Target: polymerase nucleotidyl transferase domain-containing protein from Chloroflexota

Target sequence: MKPFARRSSVESEKASGRSRSKCERRVRAALVELRAALRDLYGQDAPAAILYGSHVRGETNDASDIDVLLVYSAAVKRGQEIRRLSPILADLNLEHQVLLSVLPSDQAEYATAVGPFWSNVRREGVNLDRV

Starting binder sequence: HLEELLEEYKFAPRIMSENPPYKKLRELKKIARRLMKRIFKRYRIYKRKGDDGDPEKARILREMVEDFQEGYTELLAKLIGWEDEEEEEEQ

Folding the sequences together gives this model.
Amino acid sequence: MKPFARRSSVESEKASGRSRSKCERRVRAALVELRAALRDLYGQDAPAAILYGSHVRGETNDASDIDVLLVYSAAVKRGQEIRRLSPILADLNLEHQVLLSVLPSDQAEYATAVGPFWSNVRREGVNLDRV
Amino acid sequence: HLEELLEEYKFAPRIMSENPPYKKLRELKKIARRLMKRIFKRYRIYKRKGDDGDPEKARILREMVEDFQEGYTELLAKLIGWEDEEEEEEQ
Repeated sequence: MKPFARRSSVESEKASGRSRSKCERRVRAALVELRAALRDLYGQDAPAAILYGSHVRGETNDASDIDVLLVYSAAVKRGQEIRRLSPILADLNLEHQVLLSVLPSDQAEYATAVGPFWSNVRREGVNLDRV
Repeated sequence: HLEELLEEYKFAPRIMSENPPYKKLRELKKIARRLMKRIFKRYRIYKRKGDDGDPEKARILREMVEDFQEGYTELLAKLIGWEDEEEEEEQ
């Protein structure tokens, strides 16, 4: 059984302060700031943020790609949320030199939608709120 | 340069329509990465302090990235199998 996409052995012998790569530091910084921006923008209605895709599988060769699913507790209009988030994403992408993308969804869709994307995200996604 | 970047953005939907879903996702991400790498290089130059920088061009690039993010996210959603919603963008 694997608790989530990250391998537990990643921190086996190295001191906790050892840097893995500059790209990983940029990615972590971007994700921290994304979560902060979501809390500032939505308050108590802030969506859950679920990391998926190549970063979940440890594939960092094109390390700038960060894929996040946003799961709102109530149904939202995706186009409206995308427009609302675009200025924030632009700042994060430029500041951290990453390709951060988000897809707005909701709890009902996340729980029930079918297809390979949804099956993979539910199985392998890393919920960033459980840090 | 900016016009060239916008033109590359306009071609992304054509590539998506010609390929299987998994190849289309990889191609979309490849195009986005190439575009953003070019933008990152220019943005770092324009954000330099003093006479080497260009705050107005930095602002223009930021606005362009904002527009790109909106379009890129819409294309990504379509590629993963989300149907077009009956709800249109509010204007």

All structures and binding effects described here were predicted by a model, and none is an experimental finding.

## Step 1: Q69L

Q69, on binder helix 3, lay against target L89 and hydrogen-bonded to N93 and the backbone of L100. The Q69L variant's predicted engagement with the target intensified, and it became the template. Leucine gave up the hydrogen bonds and packed against target L89, A90 and N93. A closer fit to this partly nonpolar helical surface may have outweighed their loss.

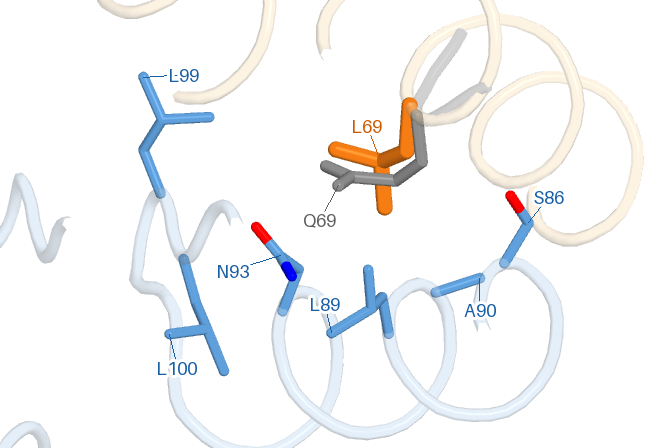
Q69L near target L89, A90, N93 and L100, with the old side chain in gray, the new one in orange and target residues in blue. Only one of the repeated predictions is pictured each time, with dashes for its possible hydrogen bonds; only those that persist from model to model count as bonds in the text.

## Step 2: E74L

E74, on binder helix 3, only grazed target I82. Introducing E74L kept the predicted affinity about where it was, and the template stayed. Leucine did rest against I82, but a contact at the margin of the interface apparently added little.

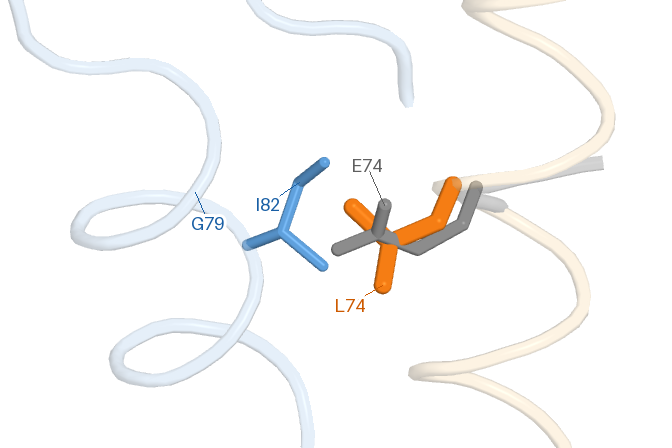
E74L beside target G79 and I82.

## Step 3: K29R, M36L, V65G, E70I

On binder helix 2, K29 formed salt bridges with target D65 and D67, and M36 touched N93. On helix 3, V65 lay against target A90 and L94, and E70 against I82 and R83. Predicted binding after these changes was greatly reduced, and they were dropped.

The binder shifted. R29 paired only with target D67, L36 moved to L99, I70 touched I82, R83 and S86, and G65 made no stable contact. Binder R33, K37 and F40 gained target L99, while F40 lost Q97 and V98, and L69 lost N93. Glycine removes packing and tends to weaken a helix, making V65G a plausible contributor, but it was not tested alone.

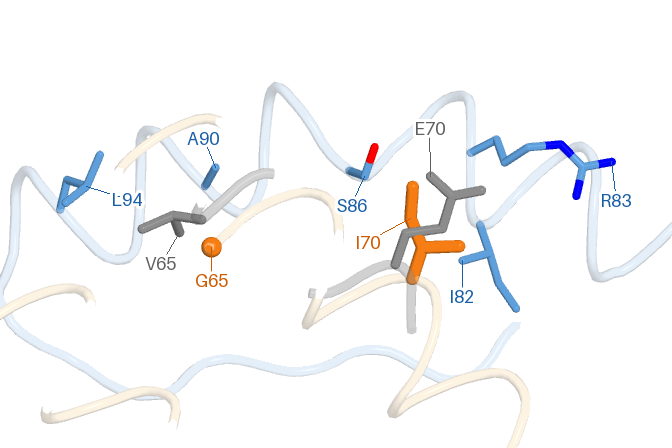
E70I and V65G with target I82, R83, S86, A90 and L94.

## Step 4: R44K

R44, on binder helix 2, lay against Q97 in a target loop and hydrogen-bonded to it. According to the structural model, R44K left binding essentially unaffected, so the template kept arginine. Lysine scarcely reached Q97, which suggested that the hydrogen bond was worth little.

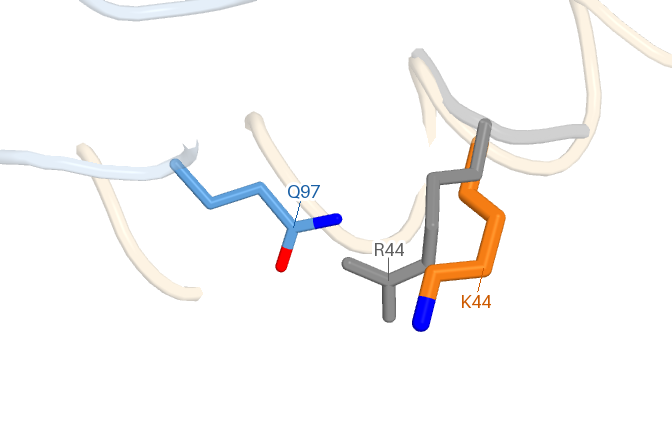
R44K beside target Q97.

## Step 5: R33E, Y43I, E66G, E70F

On binder helix 2, R33 formed salt bridges with target D62 and D65, and Y43 touched L94. On helix 3, E66 lay against target S86 and P87, and E70 against I82 and R83. For this set, the model expected binding to fall sharply, and the template was retained.

The binder could not be placed with confidence, so no new contacts could be read. R33E put a negative charge where the target offered aspartates, and E66G put glycine inside a helix. Either could have hurt, as could the other changes.

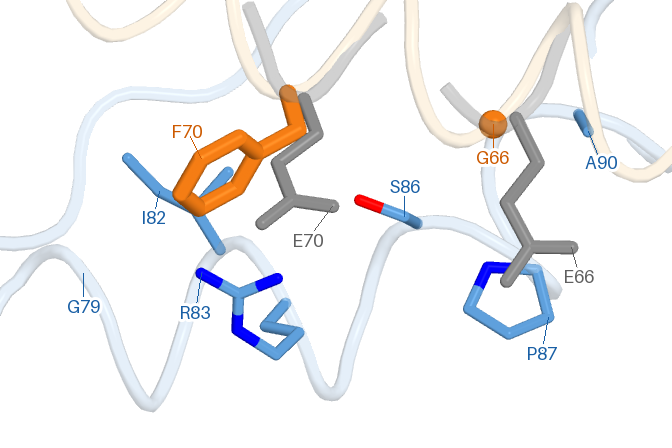
E70F and E66G with target I82, R83, S86 and P87.

## Step 6: L69H, E70P, Y72E, A77I

These changes all lay on binder helix 3. L69 had contacted target L89, A90 and N93, while E70 touched I82 and R83, Y72 covered L99 and S101, and A77 met R78. The variant's predicted engagement with the target faded severely, and it was discarded.

Again no reliable bound arrangement emerged. Proline lacks the backbone hydrogen donor that a helix needs, so E70P may have distorted this stretch, although its effect could not be separated from the rest.

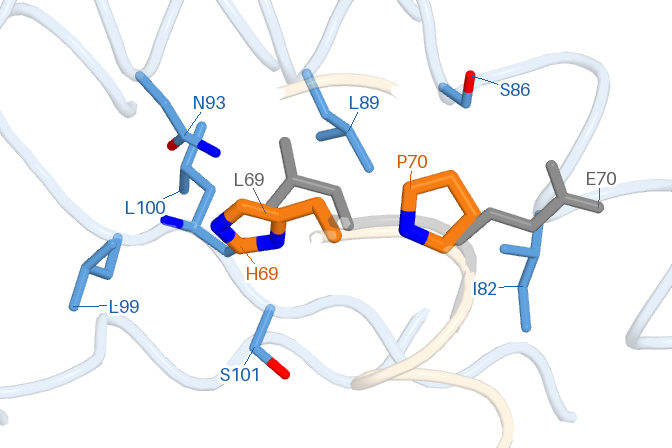
L69H and E70P with target I82, S86, L89 and N93.

## Step 7: I31R, A32L, Y43W, E87F

On binder helix 2, I31 had no stable target contact, A32 brushed target L99, and Y43 lay against L94. E87, on binder helix 3, made no lasting contact. Introducing these changes raised the predicted affinity, and all were carried into the new template.

Binder F87 reached target G115 and P116, W43 stayed on L94, and neither R31 nor L32 held a contact. The binder also shifted: its E70 gained packing and a hydrogen bond with target S86, its T73 reached R78, and its K29 lost the salt bridge to D67. An aromatic ring against glycine and proline can bury nonpolar surface, which may have helped, but no single change could be credited.

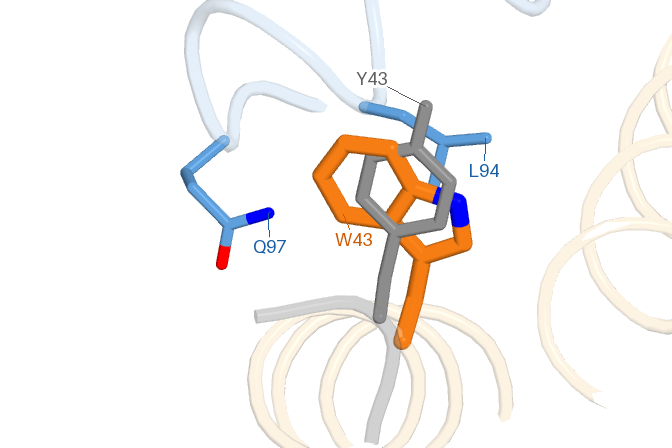
Y43W beside target L94 and Q97.

## Step 8: R44K

In the new template, binder R44 still touched and hydrogen-bonded to target Q97. Predicted binding after R44K was, tentatively, unchanged, and the change was not kept. Lysine lay against Q97 without the hydrogen bond, and binder F68 picked up target L99. As in step 4, arginine's bond seemed dispensable.

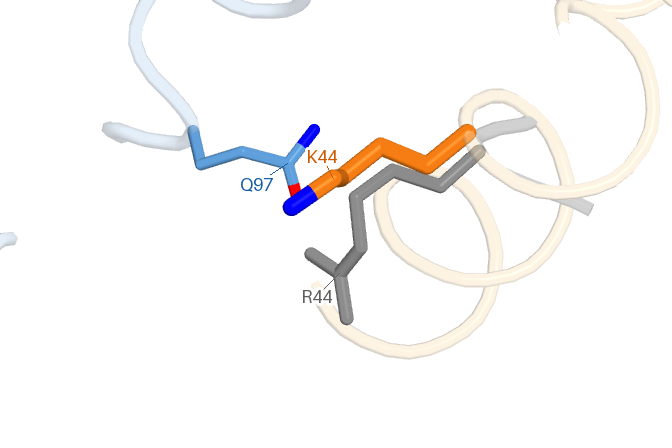
R44K next to target Q97.

## Step 9: R44Q

This change removed the positive charge from binder position 44, where arginine bonded to target Q97. According to the structural model, R44Q made no real difference to binding, and the template stood. Glutamine still rested on Q97. Because that partner is neutral, there was probably little for a charge to contribute.

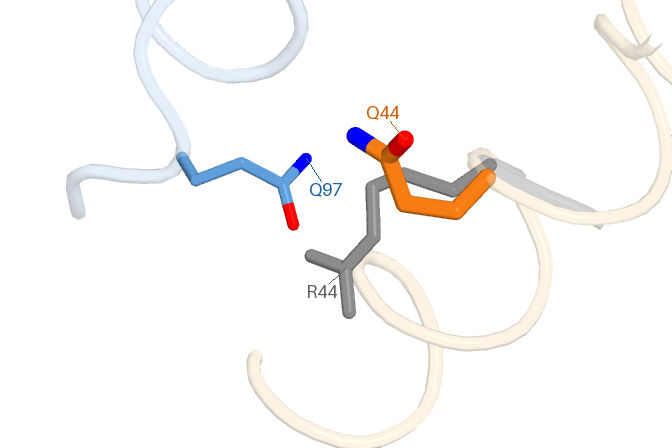
R44Q beside target Q97.

## Step 10: E70H

E70, on binder helix 3, lay against target I82, R83 and S86 and hydrogen-bonded to S86. For E70H, the model expected binding to fall, and glutamate was retained.

Histidine kept I82 and R83 but lost S86, and the binder moved. Its L69 lost target A90 and its T73 lost R78, although K29 gained salt bridges with D65 and D67, and A77 met R78. A flexible, negative side chain probably suited the surface near target R83 better than a largely neutral ring did.

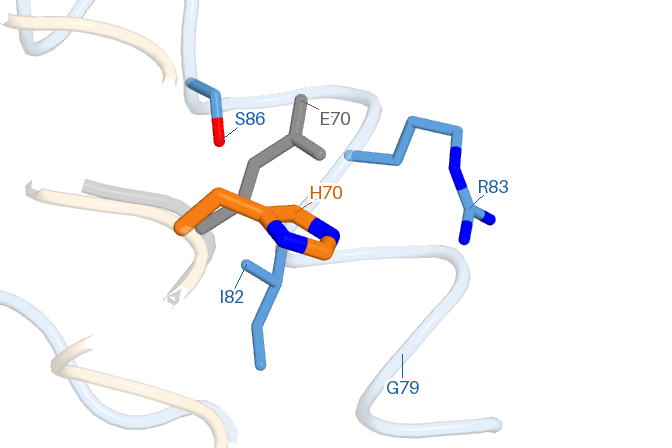
E70H with target I82, R83 and S86.

## Step 11: R62M

R62, on binder helix 3, formed a salt bridge with target D91, hydrogen-bonded to the backbone of P87 and touched L94. The R62M variant's predicted engagement with the target remained steady, and the template was unchanged. Methionine packed against target A90, D91 and L94. That packing may have made up for the polar bonds, which often contribute little when exposed to water.

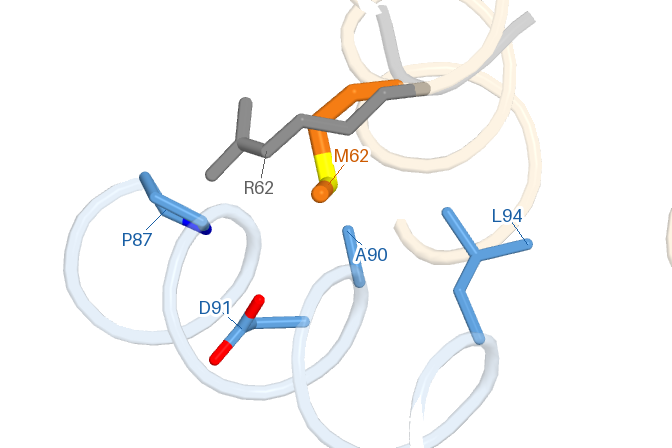
R62M with target P87, A90, D91 and L94.

## Step 12: A77V

A77, on binder helix 3, made only glancing contact with target R78 and L103. Introducing A77V left the predicted affinity much the same, so it was not adopted. Valine settled against R78 and binder F68 gained target L99, while binder T73 lost I82. The gains and the loss may have cancelled.

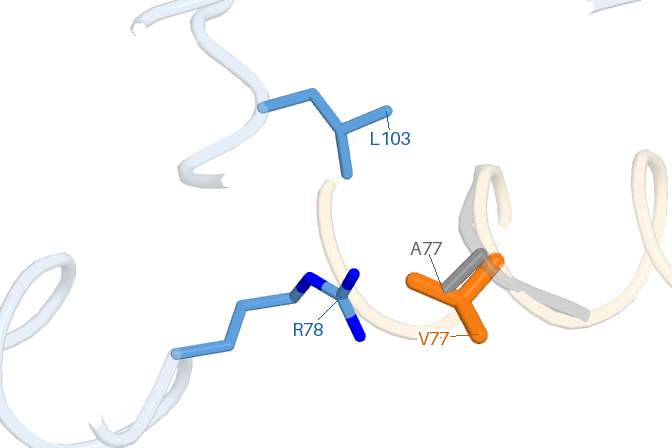
A77V near target R78 and L103.

## Step 13: F40A, L69I, E70M, Y72H

F40, on binder helix 2, spanned target N93, L94, Q97, V98 and L99. On helix 3, L69 touched target L89, A90 and N93, E70 touched I82 and R83 and bonded to S86, and Y72 covered S101. Predicted binding after these changes was much reduced, and none was kept.

A40 reached only target L94 and Q97, I69 traded N93 for I82, M70 lost S86, and H72 hydrogen-bonded to S101. As the binder shifted, its T73 lost target R78 and its F87 lost P116, while K29 gained D65 and D67, and M36 gained N93. Replacing E70 had already been costly in step 10 and may have contributed here, along with the smaller side chains at 40 and 72.

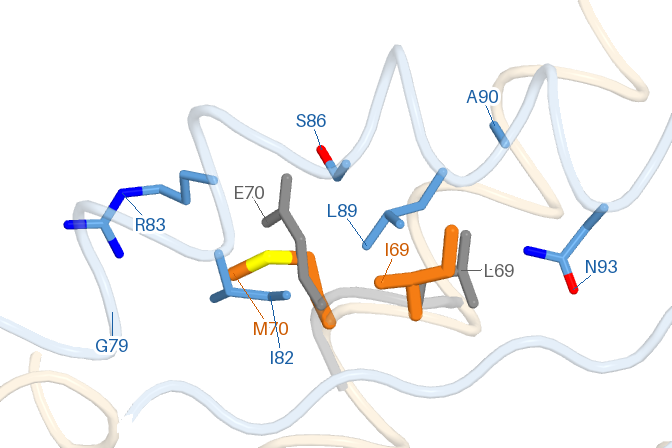
L69I and E70M with target I82, R83, S86, L89, A90 and N93.

## Step 14: F40V

This step shrank only binder F40, whose ring covered target N93, L94 and Q97 through L99. According to the structural model, F40V left binding about the same, and the template kept phenylalanine. Valine touched only Q97, and contact with target N93 passed from binder L69 to M36. The contacts did not explain why losing so much packing cost so little.

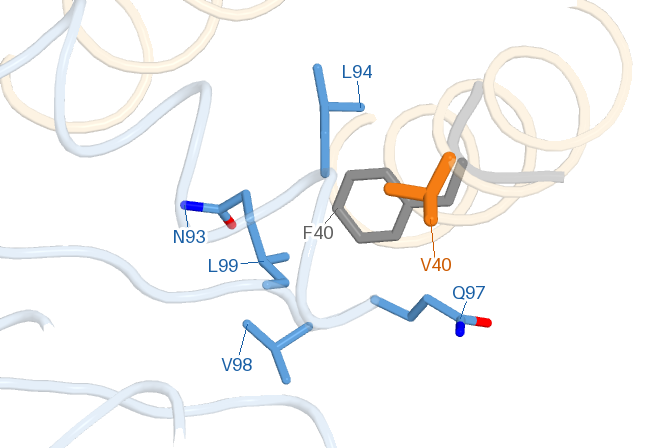
F40V with target N93, L94, Q97, V98 and L99.

## Step 15: W43Y, R44K, E66S, I80A

On binder helix 2, W43 touched target L94 and R44 bonded to Q97. On helix 3, E66 lay against target S86 and P87, and I80 against F117. For this set, the model expected binding to hold, and the template stayed.

Y43, K44 and A80 kept their partners, though K44 lacked the hydrogen bond. S66 lost target P87 but hydrogen-bonded to S86. Binder A77 gained target R78, and L69 lost N93. These positions appeared tolerant, at least in combination, and the return to tyrosine suggested that W43 was not essential to the gain in step 7.

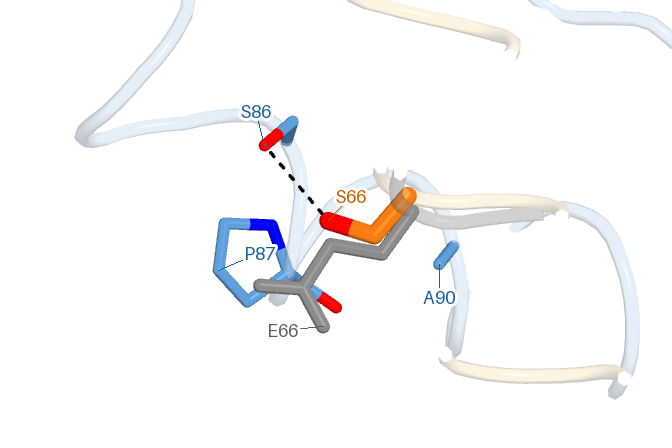
E66S with target S86, P87 and A90.

## Step 16: L69E

L69, on binder helix 3, sat against target L89, A90 and N93. The L69E variant's predicted engagement with the target stayed level, and leucine was retained.

Glutamate packed against target S86 and L89 and hydrogen-bonded to N93. Binder R33 and K37 reached target A63, F68 gained L99, and E70 lost S86. Position 69 therefore did not seem to need a nonpolar residue, and the contacts did not fully explain why leucine had beaten glutamine yet only matched glutamate in this later template. The bond from binder E70 to target S86 also looked expendable, so its loss alone probably did not account for step 10.

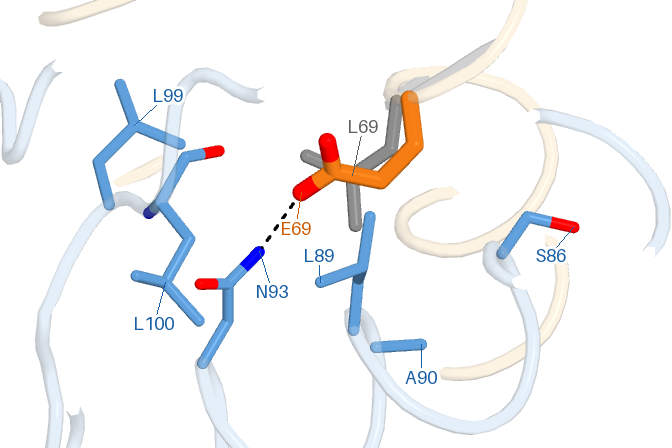
L69E with target S86, L89, A90 and N93.

## Step 17: Y72E

Y72, on binder helix 3, lay over S101 on a target strand. Introducing Y72E lowered the predicted affinity, and the change was rejected. Glutamate hydrogen-bonded to S101, and binder L69 lost target N93, a loss tolerated in steps 14 and 15. More likely, the new bond could not repay removing the ring and placing a charge near the strand's nonpolar residues.

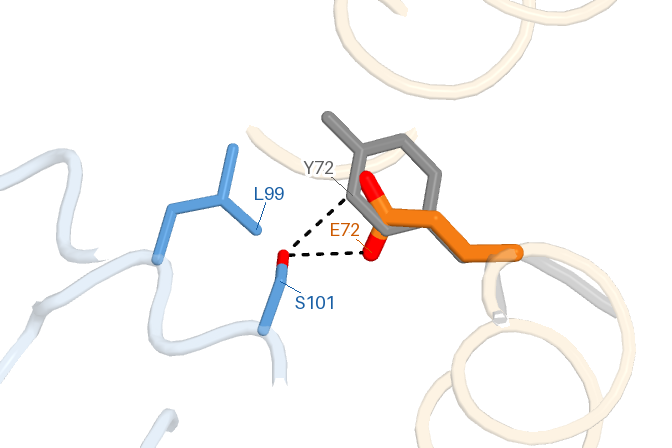
Y72E beside target L99 and S101.

## The resulting design

The best design was the template from step 7, carrying I31R, A32L, Y43W, Q69L and E87F. Its predicted binding was far better than that of the starting binder, and its interface was modelled with confidence.

Final binder sequence: HLEELLEEYKFAPRIMSENPPYKKLRELKKRLRRLMKRIFKRWRIYKRKGDDGDPEKARILREMVEDFLEGYTELLAKLIGWEDEEFEEEQ

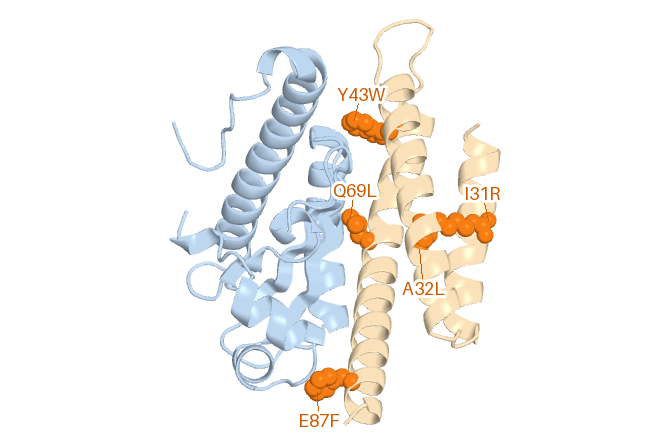
The final complex, with the target in pale blue, the binder in pale orange and side chains that differ from the start as orange spheres.

## What the target wants

The predictions favored an intact binder helix 3 lying across the target's helical surface from I82 to L94 and the neighboring strand. The clearest preferences were at binder positions 69, 70 and 72. Leucine was favored over glutamine against target L89, A90 and N93, although glutamate later served about as well. Glutamate was favored at 70, near target R83, and tyrosine at 72, over S101.

With evidence only from combined changes, the predictions also favored keeping binder V65 against target A90 and L94, a positive residue at 33 facing D65, and phenylalanine at 87 against G115 and P116. Binder positions 40, 43, 44, 62, 66, 74, 77 and 80 tolerated at least one substitution, and extra hydrophobic bulk at 74 or 77 brought no predicted gain.

The changes to avoid were histidine at 70 and glutamate at 72. Glycine or proline within helix 3 and a negative charge at 33 also looked unfavorable, though each appeared only alongside other changes.